Researcher: The target is bacterial single-stranded DNA-binding protein, with this sequence: MAANINRVVLVGNLTRDPELRHTPSGTAVCSLRLAVNTRRKDAATGEWGEKPNYFDVTVWGNQGENCAQYLAKGRPVAVDGRLEWREWDAQDGTKRQAVEIIADSVQFLGGRGETDSEPQFVPAGAASDKSDFGSGSPADDDIPF

The starting antibody Fv, numbered sequentially along each chain, is: VH: QVQLQESGPGLVKPSETLSLTCTVSGFSITKYMNHWVRQAPGKGLEWLGVIMSGGLTNYNTPFTSRLTISVDTSKNQFSLKLSSVTAADTAVYYCARGYRGAIDHWGQGTLVTVSS VL: EIVLTQSPDFQSVTPKEKVTITCRASQSISDNLHWYQQKPDQSPKLLIKHASTLASGIPSRFSGSGSGTDFTLTINSLEAEDAATYYCQQSYYFPTTFGQGTKLEIK

A model of the two together, with the target as the first chain:
């Protein structure tokens, strides 16, 4: 079987309160909107600035419930997840498509809990417990919020 | 109609384990953050920890080695165990409900005295 | 850990006057700051959530303002029943923390 890689890693702040829904079967679905700033140099002035990027992240199940219960506008979070693509037929007969970010784990920054109080997440990368995330300490096995 | 009620022994001997249960009504404990907060006599509020959906916990740093918060969803209850208590653990203990960081409902509190 | 420092520690106030209590955070917490009232021998009660949103059932004489590091609780026309200790609480980072409290007495 061919191996595929599909990982998204984000660290940012919520732009608004989480929005919680449930499916007909009762599964929680929480929508987060993250601001993730990119450093950008202005070509005209040579000065550095920040460009915000706004990403919608979908969080399923217990993590979604925890996000909705705890997070509020302005909170910092780390997301480790994947992209999902979908396509549908629009009313005008054209095909439309979208790419969504689906969280595999969400960590509440500043609140790792059990050992060193740093957020815990597992990057999709080669780095095992040795993280370069700046805020990162060795990982705990706990599922993020 | 939202209510939280602490229960457990009011007197605990030094070095033993303090154990409390919070019984809630008017909401499901799986829909909210479930906190424990204490207040030593004449002192301010001290957050102990929280349990969240799926049994995830976060404990205040001084208590990480002594504190266990657990939940029984079938009884709509959550519990606190604090091991190796000393006189410094004498306080009123509150269970409380949180949503988006705010603690919007509190139990009446129960005094636990650590004494020989 | 985020330290919240309240001012004043204690205030004796005449009824019907305006009261202001401040809370300063050791770092920016956006608007993730909440205010509680605790009367003697009672549980705390949520007054203001998220810096400025009045909690359900709380009289409109209470208001909150601020963002970042500096926050204010205001009681616009003090009532005798407002004699209590007031606490701020931040929910920006774990561990969530409380200010040391401000005791408010009626002259």
């Amino acid at each position: 079987m061919a191996a595929n890689i599909n990982r998204v890693v984000l660290v940012g702040n919520l732009t608004r309160d989480p929005e919680l829904r449930h499916t007909p079967s009762g599964t929680a679905v929480c929508s987060l909107r993250l601001a993730v700033n990119t450093r950008r140099k202005d070509a005209a002035t040579g000065e550095w600035g920040e460009k915000p990027n706004y990403f919608d992240v979908t969080v399923w199940g217990n993590q979604g419930e925890n996000c909705a219960q705890y997070l509020a506008k302005g909170r910092p979070v780390a997301v480790d997840g994947r992209l999902e693509w979908r396509e549908w037929d629009a009313q005008d007969g054209t095909k439309r498509q979208a790419v969504e970010i689906i969280a595999d784990s969400v960590q509440f920054l500043g609140g790792r809990g059990e050992t060193d109080s740093e957020p815990q997440f597992v990057p999709a990368g080669a780095a095992s417990d040795k993280s370069d995330f700046g805020s990162g300490s060795p990982a705990d096995d706990d599922i993020p919020f | 109609q939202v209510q939280l009620q602490e229960s457990g022994p009011g007197l605990v001997k030094p070095s033993e384990t303090l154990s409390l249960t919070c019984t809630v009504s008017g909401f499901s404990i799986t829909k909210y953050m479930n906190h424990w907060v204490r207040q030593a006599p004449g002192k301010g509020l001290e957050w102990l920890g929280v349990i969240m959906s799926g049994g995830l916990t976060n404990y205040n740093t001084p208590f990480t080695s002594r504190l266990t918060i657990s939940v029984d969803t079938s009884k709509n209850q959550f519990s606190l165990k604090l091991s190796s208590v000393t006189a410094a653990d004498t306080a009123v203990y509150y269970c409380a409900r949180g949503y988006r960081g705010a603690i919007d409902h509190w139990g009446q509190g129960t005094l636990v005295t650590v004494s020989s | 850990e985020i330290v919240l420092t309240q001012s004043p520690d204690f205030q004796s106030v005449t009824p019907k006057e305006k009261v202001t209590i401040t809370c300063r955070a050791s770092q920016s917490i956006s608007d993730n700051l909440h205010w509680y009232q605790q009367k003697p021998d009672q549980s705390p009660k949520l007054l203001i959530k998220h810096a400025s949103t009045l909690a359900s059932g709380i009289p409109s004489r209470f208001s909150g303002s601020g963002s970042g590091t500096d926050f204010t609780l205001t009681i616009n026309s003090l009532e005798a029943e407002d004699a209590a200790t007031y606490y701020c609480q931040q929910s920006y980072y774990f561990p969530t923390t409380f200010g040391q409290g401000t005791k408010l007495e009626i002259k």

Modeller: All structures and binding effects here come from predicted complexes, not measurements.

Researcher: What does heavy K31D, in CDR-H1, do in the first round?

Modeller: It is predicted to impair binding. Heavy K31 forms a salt bridge with target E65 and a backbone hydrogen bond to target Q69. The variant has no reliable pose, but aspartate would put a negative charge near that glutamate, probably turning attraction into repulsion. The starting design remains the incumbent.

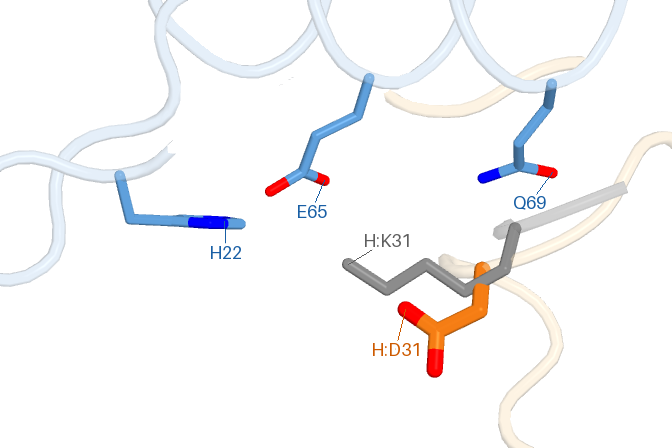
Heavy K31D is shown with target H22, E65 and Q69, the old side chain in gray, the new in orange and the target's residues in blue. Only one of the repeated predictions is pictured each time, with dashes for its possible hydrogen bonds; the text follows the consensus of the predictions, so the two can differ.

Researcher: What about heavy K31Q together with heavy Y99H, in CDR-H3?

Modeller: The pair is computed to be unfavorable and is dropped. Glutamine lacks the charge for a salt bridge with target E65, and histidine offers a smaller ring where heavy Y99 rests against target Q69. Either could matter, but no dependable complex emerges and their effects cannot be separated.

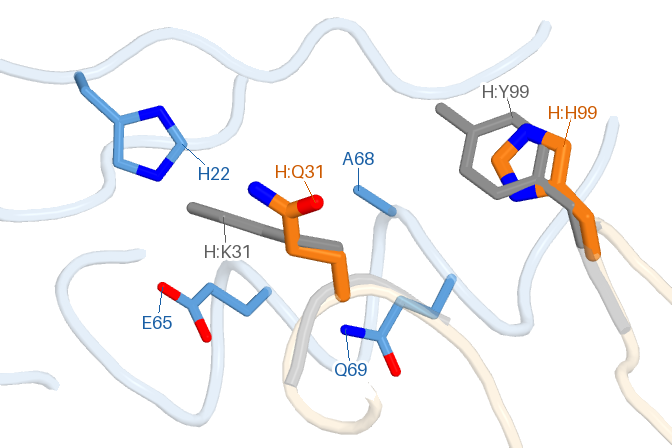
Heavy K31Q and Y99H are shown with target H22, E65, A68 and Q69.

Researcher: How does light Y93L, in CDR-L3, fare?

Modeller: It is predicted to be beneficial and joins the incumbent. Leucine lies against target P76, L109 and G110, just as tyrosine does. A smaller aliphatic side chain may fit this largely nonpolar patch more comfortably, though the unchanged partners do not explain the gain.

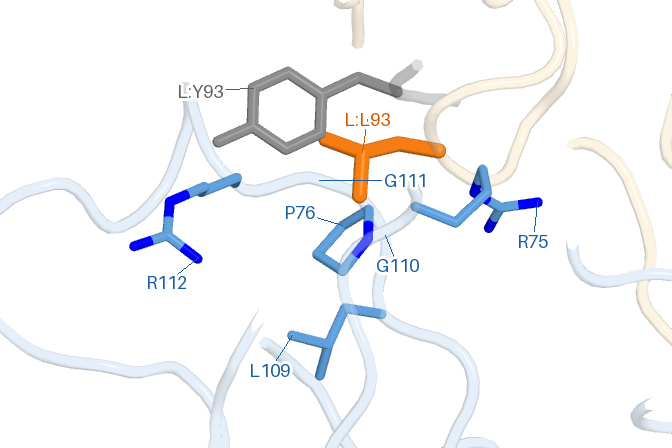
Light Y93L is shown with target R75, P76, L109, G110, G111 and R112.

Researcher: And heavy R100L, in CDR-H3?

Modeller: That is predicted to be strongly deleterious, so arginine stays. Heavy R100 presses against target D17 and forms a salt bridge with it. It also hydrogen-bonds to the backbone of target P18 and A68, while its own backbone pairs with that of target Q69. Leucine cannot supply those polar side-chain interactions, which probably explains why the variant cannot be placed with confidence.

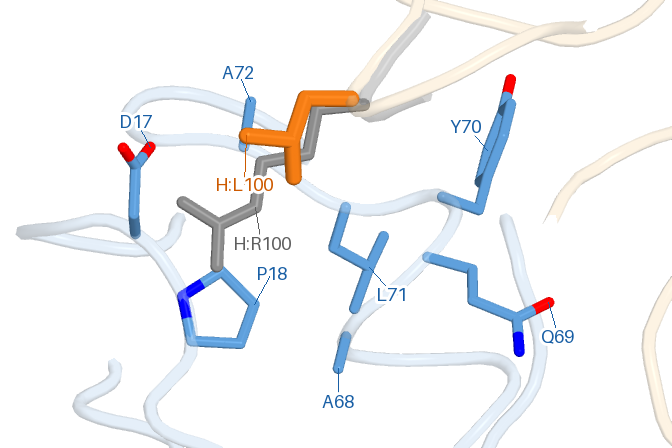
Heavy R100L is overlaid on the earlier pose, with target D17, P18 and A68 through A72.

Researcher: What happens when heavy R100V is combined with light Y92L, in CDR-L3?

Modeller: Together they are predicted to impair binding severely, and neither is kept. Valine lacks the arginine's reach and charge. Light Y92 hydrogen-bonds to target N13 and lies along target R75 and P76, and leucine has neither its hydroxyl nor its ring. The binding geometry is uncertain, and this round does not isolate either cost.

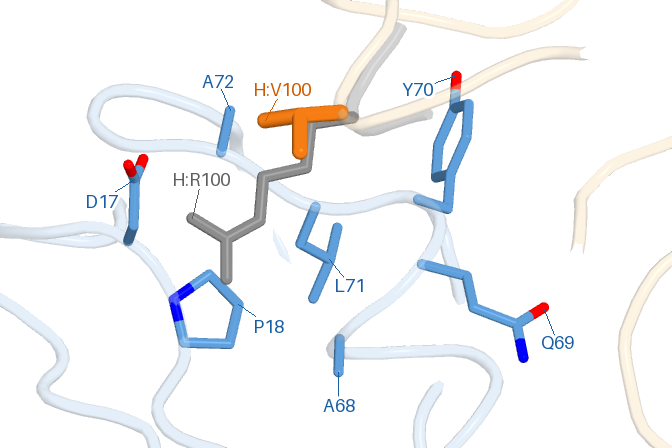
Heavy R100V is overlaid on the earlier pose, with target D17, P18 and A68 through A72.

Researcher: What does heavy R100I do alone?

Modeller: It is computed to be highly unfavorable, with no trustworthy pose, and the incumbent stands. Like leucine and valine, isoleucine cannot pair with target D17 or donate side-chain hydrogen bonds to the target backbone. The inference is that hydrophobic bulk is no substitute for a guanidinium group here.

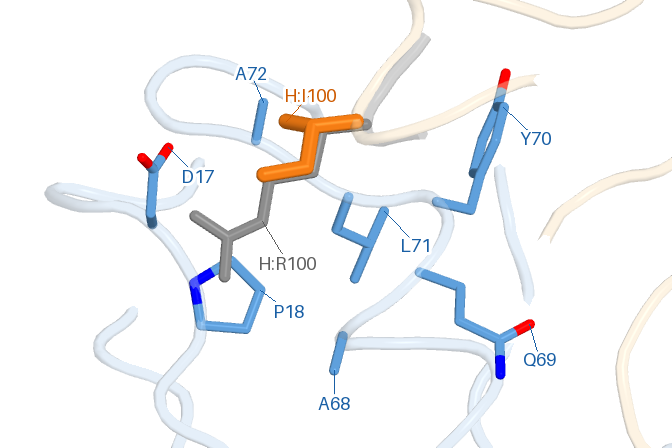
Heavy R100I is overlaid on the earlier pose, with target D17, P18 and A68 through A72.

Researcher: How about heavy K31I with heavy S53N, in CDR-H2?

Modeller: This combination is predicted to be strongly deleterious and is discarded. Isoleucine removes the charge facing target E65. Heavy S53 bonds to target N66 through its backbone, which asparagine could in principle still do, though the variant's placement is unresolved. Losing the lysine fits the earlier rounds, but asparagine may add its own penalty.

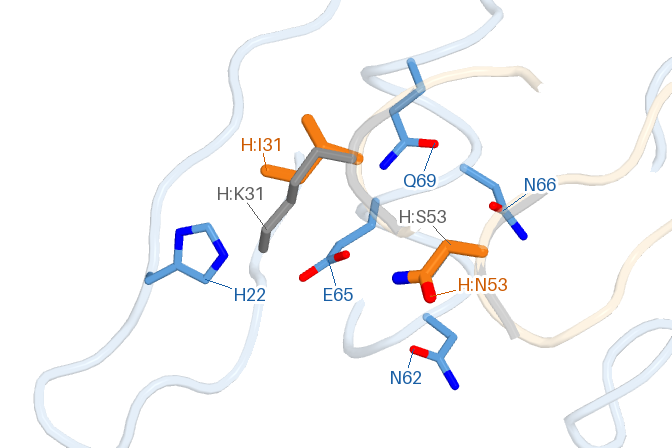
Heavy S53N and K31I are overlaid on the earlier pose, with target H22, N62, E65, N66 and Q69.

Researcher: What is the effect of light N32T, in CDR-L1?

Modeller: It is predicted to impair binding greatly, so asparagine is retained. In the incumbent, light N32 sits against target R75. Threonine branches closer to the backbone and lacks the amide, so it may fit poorly there. With no credible pose for the variant, that contact alone does not account for so large a loss.

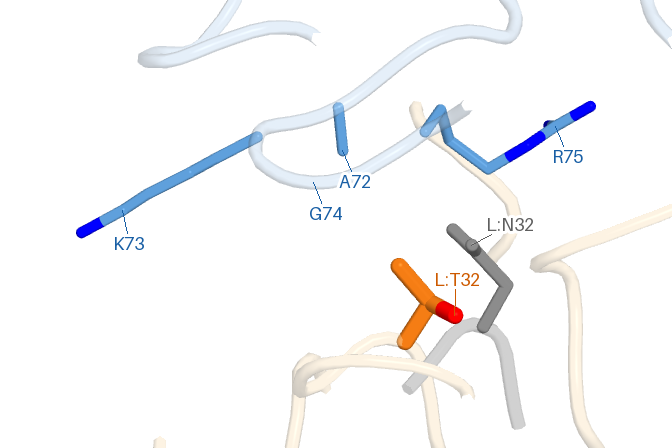
Light N32T is shown with target A72, K73, G74 and R75.

Researcher: And heavy G55A with heavy G101A?

Modeller: They are computed to be very unfavorable and are left behind. Heavy G55, in CDR-H2, has no consistent target contact, and heavy G101, in CDR-H3, only grazes target Y70. An added methyl might crowd the interface or disturb a loop shape that needs glycine. The variant has no settled pose, and neither mutation can be singled out.

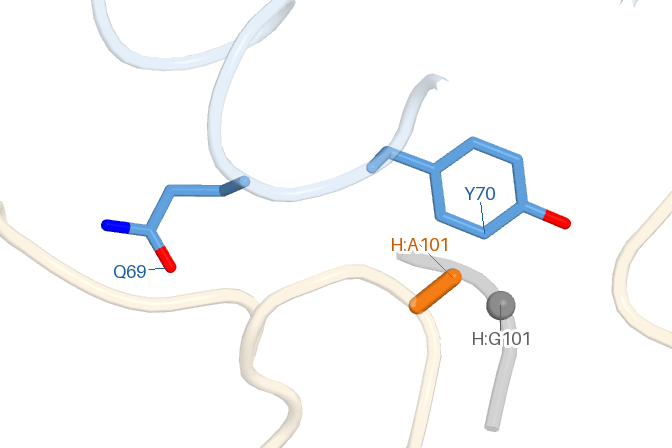
Heavy G101A is shown with target Q69 and Y70.

Researcher: What does light L93Q do?

Modeller: It is predicted to be roughly neutral, and the incumbent keeps leucine. Light L93 touches target P76, L109 and G110, whereas glutamine retains only G110 and the pose shifts. The position seems to tolerate a polar side chain, although the contacts do not show what offsets the lost packing.

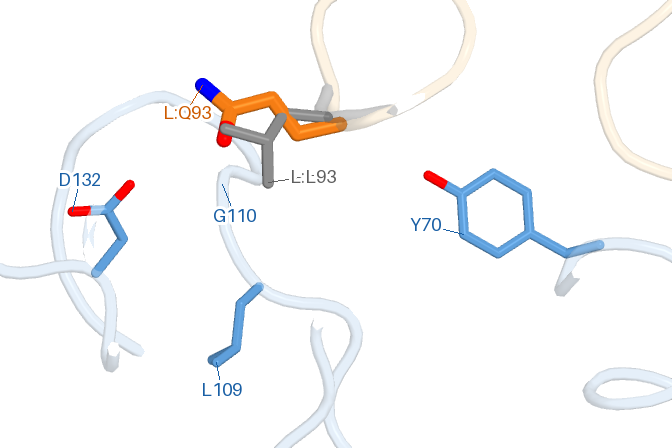
Light L93Q is shown with target Y70, L109, G110 and D132, the old binder overlaid on the new pose.

Researcher: How does heavy Y32K, in CDR-H1, turn out?

Modeller: It is predicted to improve binding and is carried forward. Tyrosine and lysine both merely brush target Q69. Elsewhere, the backbone hydrogen bond from heavy T30 to target Q69 disappears, as does the packing of light N32 against target R75. The contacts therefore leave this gain unexplained.

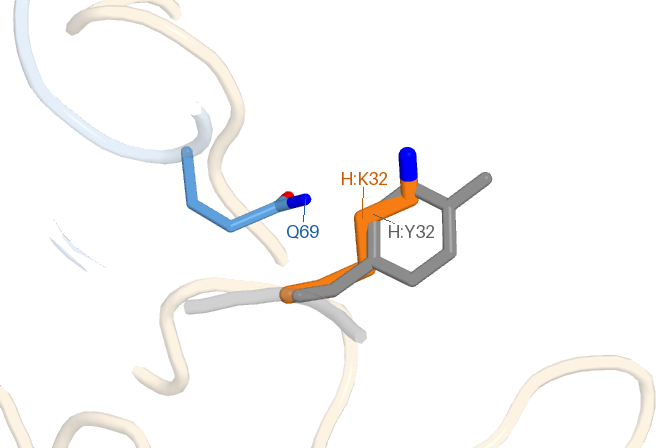
Heavy Y32K is shown with target Q69.

Researcher: What about light Y92N?

Modeller: That mutation is predicted to be deleterious, so tyrosine stays. Asparagine preserves the backbone hydrogen bond to target R75, but loses the bond to target N13 and the packing against target R75 and P76. Polarity alone seems insufficient: the tyrosine ring probably provides both a broad surface and the reach to position its hydroxyl.

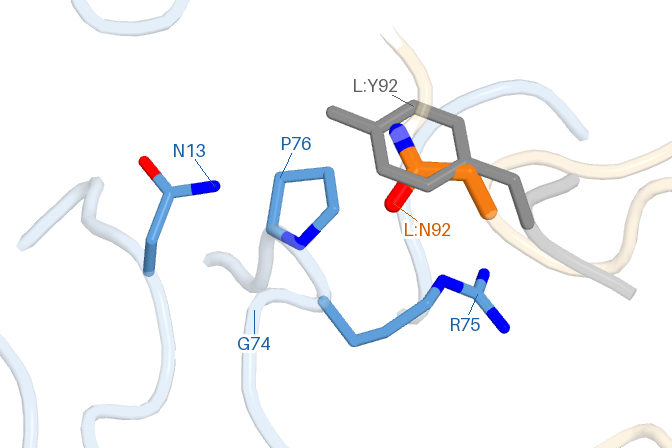
Light Y92N is shown with target N13, G74, R75 and P76.

Researcher: What comes of heavy S53K?

Modeller: It is predicted to be about neutral and is not adopted. In this incumbent, serine hydrogen-bonds to target N62. Lysine trades that bond for packing against target N62 and E65 and a salt bridge with E65, while the backbone bond to target N66 persists. The new ion pair may only just repay the lost bond and the cost of desolvating and ordering a flexible side chain.

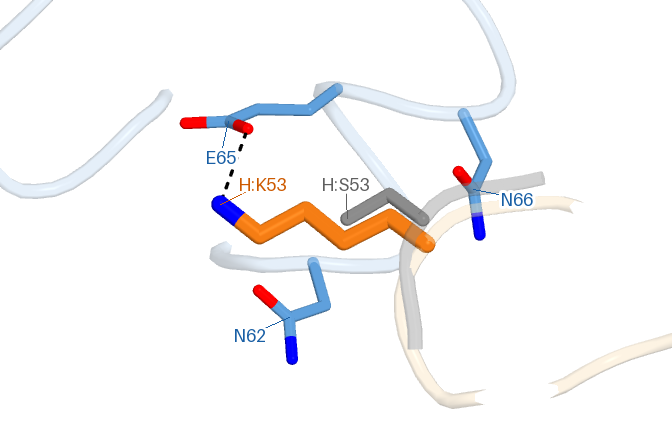
Heavy S53K is shown with target N62, E65 and N66.

Researcher: And heavy S53G with heavy N58Y, both in CDR-H2?

Modeller: The pair is computed to be favorable and enters the incumbent. Glycine gives up the bond to target N62 but keeps the backbone bond to target N66. Where heavy N58 has no lasting contact, tyrosine lies against target F108, G111, R112 and G113. Heavy M52 also gains contact with target N66, and heavy L56 with target G113 and E114. The ring plausibly extends the interface along this target loop while glycine lets CDR-H2 adjust, but neither mutation can be credited alone.

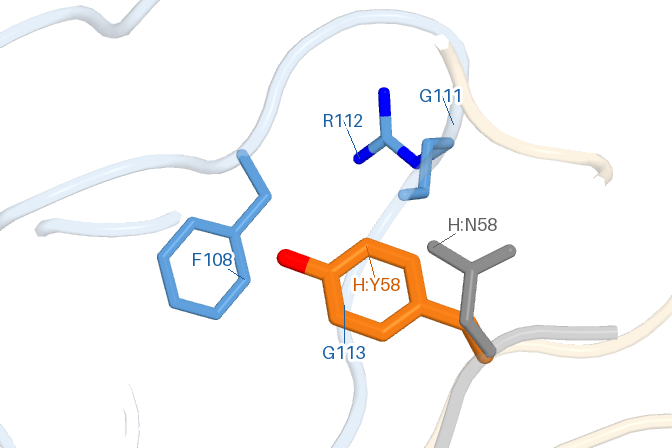
Heavy N58Y is shown with target F108, G111, R112 and G113.

Researcher: Which design is best overall?

Modeller: The one carrying light Y93L and heavy Y32K, S53G and N58Y. It is predicted to improve binding greatly over the start, with moderate confidence in the modelled interface. Its sequence is: VH: QVQLQESGPGLVKPSETLSLTCTVSGFSITKKMNHWVRQAPGKGLEWLGVIMGGGLTYYNTPFTSRLTISVDTSKNQFSLKLSSVTAADTAVYYCARGYRGAIDHWGQGTLVTVSS VL: EIVLTQSPDFQSVTPKEKVTITCRASQSISDNLHWYQQKPDQSPKLLIKHASTLASGIPSRFSGSGSGTDFTLTINSLEAEDAATYYCQQSYLFPTTFGQGTKLEIK

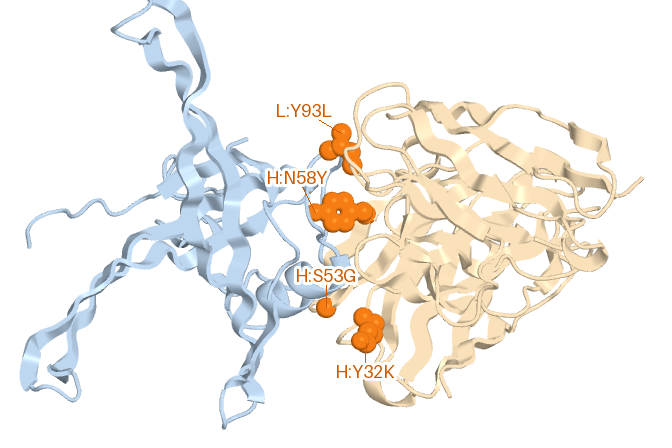
The whole final complex is shown with the target pale blue, the binder pale orange and side chains that differ from the start as orange spheres.

Researcher: What does this target want from a binder?

Modeller: The predictions favor arginine at heavy 100, reaching target D17 and nearby backbone, and tyrosine at light 92, spanning target N13, R75 and P76. They also favor asparagine at light 32, which bonds to the backbone of target K73 in the final model, and lysine at heavy 31 beside target E65, although that contact ends as packing rather than a salt bridge.

Along the target loop from F108 to T115, they favor nonpolar and aromatic surface: leucine at light 93 and tyrosine at heavy 58, the latter accompanied by glycine at heavy 53. Heavy M52, heavy L56 and light F94 also line this loop, though their roles are untested. Lysine is preferred to tyrosine at heavy 32 for unclear reasons.

The predictions disfavor aliphatic residues at heavy 100, an acid at heavy 31, threonine at light 32, loss of the ring at light 92, and alanines at heavy 55 and 101 together.